Client: The target is a bacterial integral membrane protein: MTVLDYLGPALAGLVFIALMSRVPMPARQRFNAVFVGGAGAAYLSGGGFGPWELAYVVPATAVAYLGLRDIRWIGVAWAMHTGWDVVHHLYGNPLWPFVASSSHGCAIMDAVIAVWFLLGAPTSFRAEAAVSSSLTPST

The starting minibinder is: GEEKEEREEELLERLKLAAAFTVLNYLQAVEYDPDDPDVTAMLASPTIFQISFNIINVVYQIKNQ

Backbone model:
Amino acid sequence: MTVLDYLGPALAGLVFIALMSRVPMPARQRFNAVFVGGAGAAYLSGGGFGPWELAYVVPATAVAYLGLRDIRWIGVAWAMHTGWDVVHHLYGNPLWPFVASSSHGCAIMDAVIAVWFLLGAPTSFRAEAAVSSSLTPST
Amino acid sequence: GEEKEEREEELLERLKLAAAFTVLNYLQAVEYDPDDPDVTAMLASPTIFQISFNIINVVYQIKNQ
């Protein structure tokens, strides 16, 4: 079921967003900056890329630190991790060593989460307000 | 044998590095906004999760070489 292989992780990403939407600022931002920084280190112990695992974690930690200042940097960090998950799925060891598809699943989940953080991690998606802003640009 | 032991030593060294970066992320966040102990306590859970994740990963790989 190839659809389930995509839908499951995408749904997991939406569940994560729903849970984190219950967490008020600044805790939502602080928690997720630490969480994405830790995710940057997740492949260090078993990812299979030797020193490249370390080369990734340094910029990943720096971007997670920037996420303390601006929540959208957390989105950048998740986008970086999505790419790292894809590379590990194709050429490396899976994120969970006992689940071969775990890097594939995380890549999808992380992409969903990355988009949410790049939008500012809104607790209620304000599509109506955003549409109003784009219909009346400040020119 | 000798190659297996060298891989185990490398995995354990990588575990220490993973823990160090995870703790660094925690300390950076605590230093950034130290005023709320409930927020600070909340930051411990992703820290513990990531350390635990890497421990489980290393243990599994050592046992299932």
């Amino acid at each position: 079921m190839t659809v389930l292989d995509y839908l499951g992780p995408a749904l997991a990403g939406l569940v994560f967003i729903a849970l984190m939407s219950r967490v008020p600022m600044p805790a939502r931002q602080r928690f997720n900056a630490v969480f994405v920084g830790g995710a940057g280190a997740a492949y260090l112990s078993g990812g299979g890329f030797g020193p490249w695992e370390l080369a990734y974690v340094v910029p990943a930690t720096a971007v997670a630190y920037l996420g303390l200042r601006d929540i959208r940097w957390i989105g950048v960090a998740w986008a970086m991790h999505t790419g790292w998950d894809v590379v590990h799925h194709l050429y490396g060891n899976p994120l969970w060593p006992f689940v071969a598809s775990s890097s594939h699943g995380c890549a999808i989940m992380d992409a969903v989460i990355a988009v949410w953080f790049l939008l500012g991690a809104p607790t209620s998606f304000r599509a109506e307000a955003a549409v109003s802003s784009s219909l009346t640009p400040s020119t | 044998g000798e190659e297996k032991e060298e891989r185990e030593e490398e995995l354990l060294e990588r575990l220490k590095l993973a823990a160090a970066f995870t703790v660094l992320n925690y300390l950076q966040a605590v230093e950034y906004d130290p005023d709320d102990p409930d927020v600070t306590a909340m930051l411990a859970s992703p820290t513990i999760f990531q350390i635990s994740f890497n421990i489980i990963n290393v243990v599994y790989q050592i046992k299932n070489q």

Consultant: Every structure and effect on binding discussed here comes from computation, not measurement.

Client: How is predicted binding affected by L43A in the binder?

Consultant: It isn't, really, so the starting design remains the baseline. L43, in the binder's second helix, rests against target R30, while alanine only grazes target V34. The leucine's contact seems dispensable here.

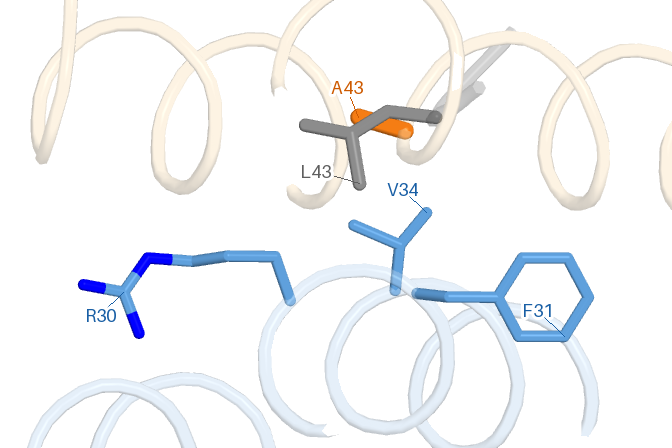
L43A beside target R30, F31 and V34, with the old side chain gray, the new one orange and target residues blue. Dashes in these pictures mark polar contacts in a single prediction; the description keeps to bonds found in a majority of the models.

Client: Claim: the Q28L+T40N candidate and the baseline are predicted to bind about equally. True or false?

Consultant: False; the candidate is predicted to bind better and becomes the baseline. Position 28, in the binder's first helix, lies against target Y65 before and after. In the second helix, T40 has no steady partner, whereas N40 hydrogen-bonds to target R30, as the backbone of binder A29 now does. Either those bonds or a greasier neighbour for Y65 could explain the gain, since the mutations arrive together.

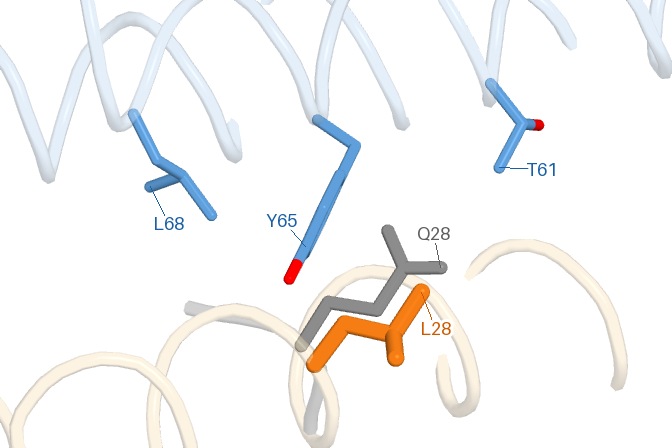
Q28L with target T61, Y65 and L68.

Client: Is L43Y favourable or unfavourable for binding?

Consultant: Unfavourable, in the prediction. Tyrosine touches target R30 and V34 just as leucine does, but binder A29 and N40 lose their hydrogen bonds to R30, and binder V39 leaves target A27. The larger ring may crowd this corner.

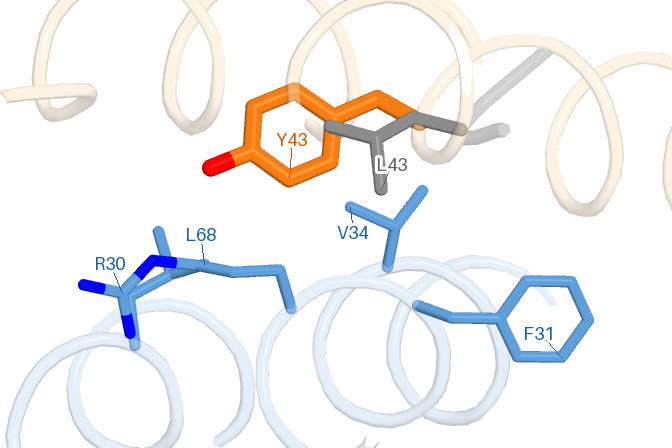
L43Y among target R30, F31, V34 and L68.

Client: Is T47I harmful or helpful to the complex?

Consultant: Harmful, as modelled. This second-helix threonine only brushes target V34, and isoleucine packs against it. Meanwhile, binder N25 moves its hydrogen bond from the backbone of target V34 to that of G37. The added bulk may shift the fit, though the contacts offer no clear explanation.

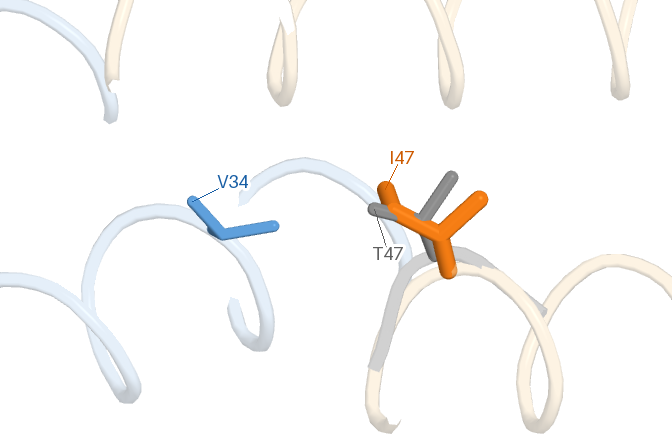
T47I next to target V34.

Client: What does T22K do to predicted binding?

Consultant: It weakens it. T22, in the first helix, sits just within reach of target A41, while lysine meets target G38. Despite some gains elsewhere, binder F21 loses target V58 and binder F53 loses target A42. A long, charged side chain probably suits this nonpolar stretch poorly.

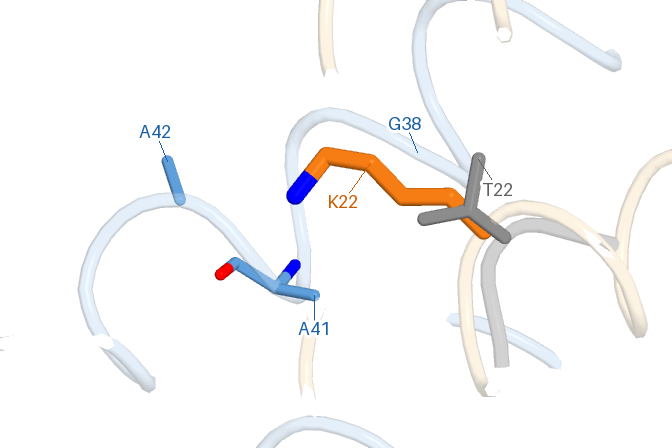
T22K with target G38, A41 and A42.

Client: True or false: the F53K candidate should bind about as well as the baseline.

Consultant: False; it is predicted to bind far worse. In the second helix, F53 nestles against target A42, L95 and W96. With lysine, the binder cannot be placed reliably, so its contacts are unknown. A plausible cause is the cost of putting a charge in that hydrophobic patch.

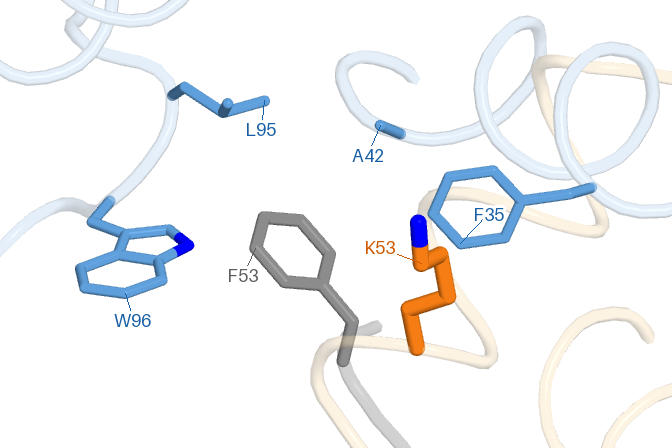
F53K, laid onto the baseline's pose, near target F35, A42, L95 and W96.

Client: Would you call N40E favourable or unfavourable?

Consultant: Unfavourable for computed binding. Glutamate might seem a natural partner for target R30, but it finds no steady contact. The asparagine's hydrogen bond to R30 disappears, along with the one from binder A29. This suggests that N40 has a useful geometry which opposite charge alone cannot replace.

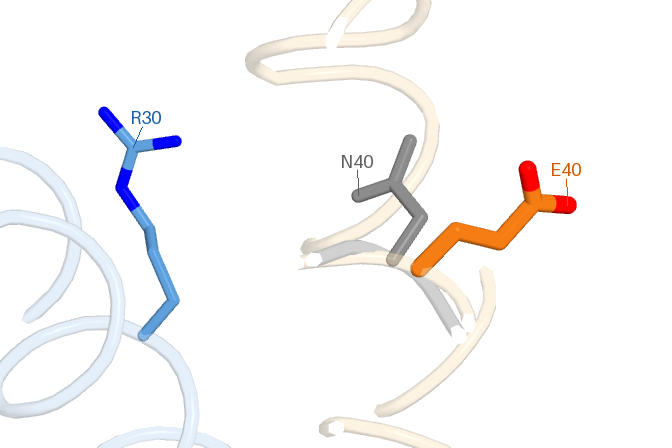
N40E beside target R30.

Client: Does Y32D+L43D harm or help the complex?

Consultant: It is predicted to harm it greatly. Y32, in the first helix, lies against target L68 and R69 and hydrogen-bonds to the L68 backbone. D32 keeps only the L68 packing, and D43 gives up leucine's contact with target V34. Both aspartates form salt bridges to target R30, while farther away binder R14 loses target G50. Lost packing and two closely spaced negative charges may outweigh the bridges, but neither mutation can be blamed alone.

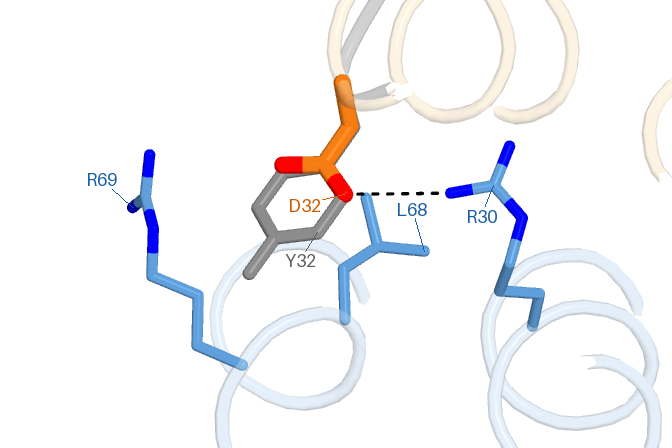
Y32D with target R30, L68 and R69.

Client: How does N54L affect binding?

Consultant: Hardly at all, by the prediction, so it is not carried forward. This second-helix asparagine hydrogen-bonds to target S45, whereas leucine merely skims target A41 and A42. The backbone of binder L11 picks up a bond to S45, which may compensate.

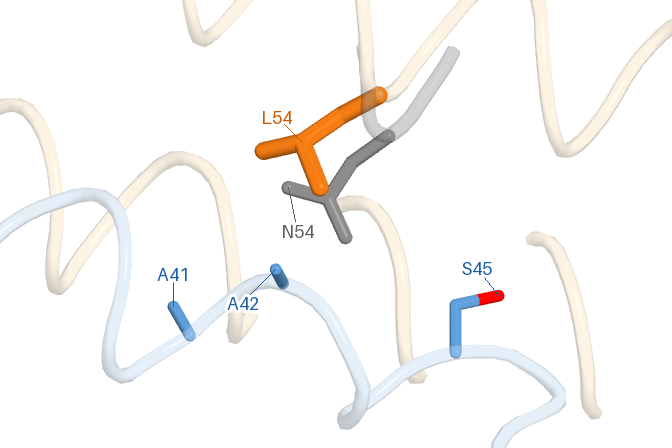
N54L near target A41, A42 and S45.

Client: Suppose I claim that the Q50M candidate and the baseline bind about equally. True or false?

Consultant: False; the candidate is expected to bind better, and it is the new baseline. Q50, in the second helix, touches only target G38, while methionine reaches target F35, G38 and A39. Its flexible, nonpolar chain probably suits this shallow hydrophobic surface, enough to offset the hydrogen bonds lost by binder A29 and Y32.

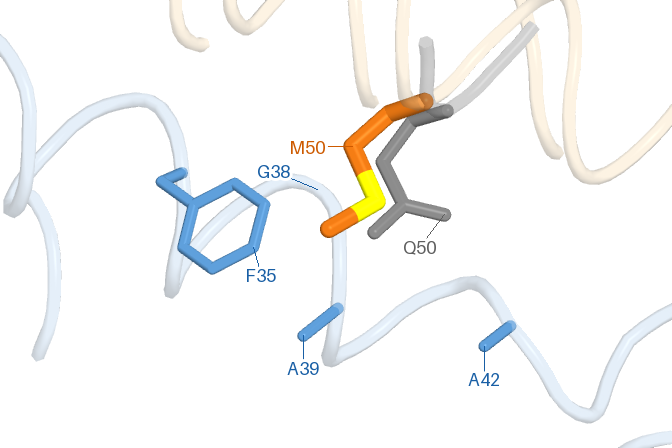
Q50M with target F35, G38, A39 and A42.

Client: State whether F53Q is favourable or unfavourable for binding.

Consultant: Favourable, as computed, and it joins the baseline. Phenylalanine contacts target L95 and W96, and glutamine keeps only W96. Elsewhere, binder I56 gains target F98, and binder Y32 recovers its bond to the backbone of target L68. The local contacts don't explain the gain, so the binder may simply settle better overall. Since glutamine works, lysine's trouble here is more likely its charge than the missing ring.

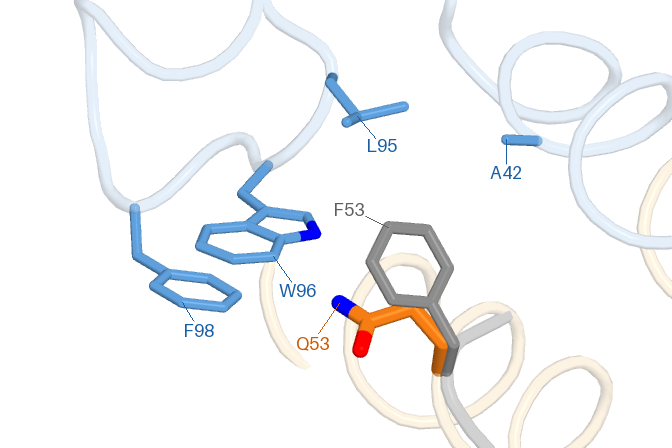
F53Q among target A42, L95, W96 and F98.

Client: Is D38E+T47A harmful or helpful?

Consultant: Very harmful to predicted binding. Both positions are in the second helix, where D38 has no lasting target contact and T47 only grazes target V34. The candidate has no dependable bound arrangement to inspect. Such sparse contacts don't explain the loss, and the two mutations' effects cannot be separated.

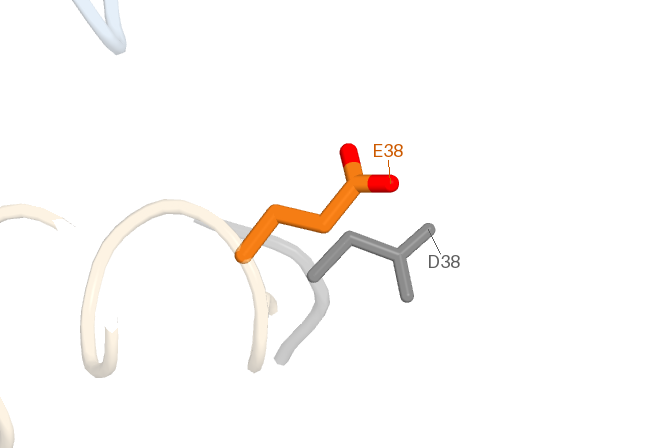
D38E, laid onto the baseline's pose, with no target residue close enough to draw.

Client: How is binding affected by I56K?

Consultant: Negatively, in the model. Both side chains lie against target F98 from the second helix, but with lysine, binder Q53 loses target W96. Isoleucine is probably the better match for this aromatic loop, where a charge may be costly to bury.

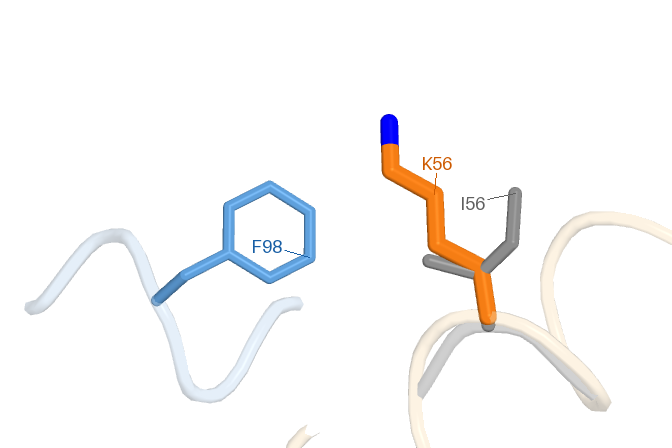
I56K beside target F98.

Client: Claim: Y60D leaves binding about equal to the baseline's. True or false?

Consultant: False; predicted binding is far worse. Near the end of the second helix, aspartate still touches the tyrosine's partners, target P97 and F98, but binder Q61 loses its hydrogen bond to the backbone of target S45. A small carboxylate presumably cannot replace a broad aromatic face against those two rings.

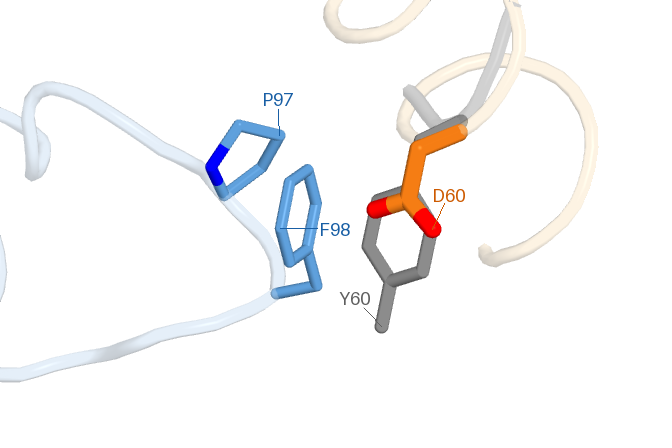
Y60D with target P97 and F98.

Client: Is L28K+D33E favourable or unfavourable?

Consultant: Unfavourable, according to the prediction. Lysine keeps leucine's contact with target Y65. In the binder's connecting loop, D33 forms a salt bridge with target R30, whereas the longer E33 scarcely touches it. The lost bridge could be responsible, as could the new charge at position 28.

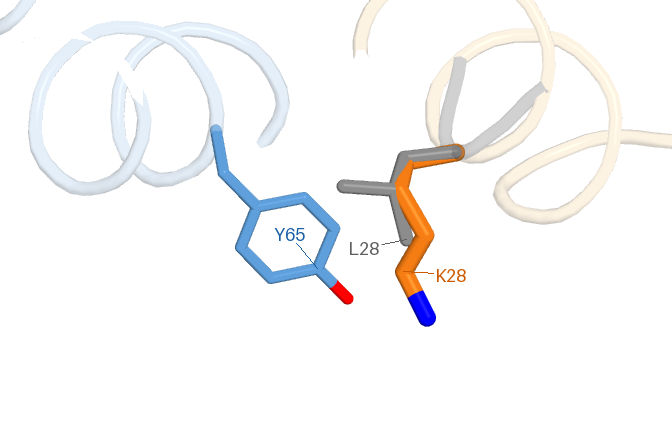
L28K next to target Y65.

Client: Does L28V help or harm the complex?

Consultant: Neither; it is predicted to be roughly neutral, and the baseline keeps leucine. Valine also rests on target Y65, and binder D36 gains a salt bridge to target R30. A smaller nonpolar side chain appears sufficient here.

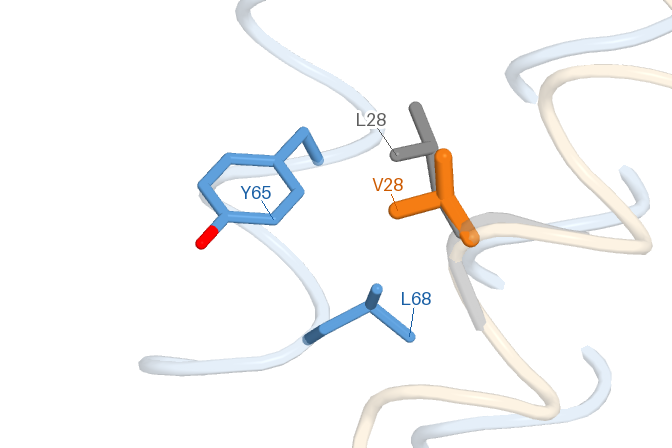
L28V with target Y65 and L68.

Client: Which design is best overall?

Consultant: The one carrying Q28L+T40N+Q50M+F53Q, which is predicted to bind far better than the start, with a confidently modelled interface: GEEKEEREEELLERLKLAAAFTVLNYLLAVEYDPDDPDVNAMLASPTIFMISQNIINVVYQIKNQ

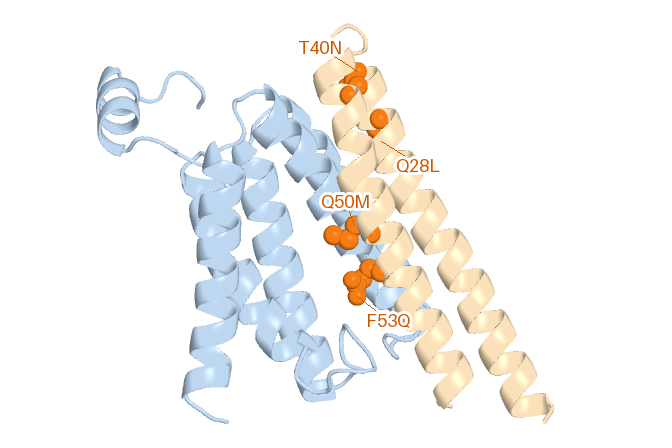
The final complex, with the target pale blue, the binder pale orange and side chains that differ from the start as orange spheres.

Client: What does this target want from a binder?

Consultant: The predictions favor nonpolar packing supported by well-placed polar contacts. The clearest preferences are for methionine at binder position 50, over target F35, G38 and A39, and for uncharged residues along the target's L95 to F98 loop: glutamine at 53, isoleucine at 56 and aromatic tyrosine at 60.

Around target R30, they favor a hydrogen bond from binder N40. Binder D33's salt bridge and Y32's packing also look worth keeping, although that evidence comes from paired mutations. Leucine or valine serves at 28, against target Y65. Binder R14, F21, N25, P46, F49 and N57 form much of the remaining interface, but their preferences are untested.

The predictions argue against lysine at binder positions 22, 53 and 56, aspartate at 60, glutamate at 40, and added bulk at 43 or 47. Above all, they favor keeping new charges away from the target's hydrophobic surfaces.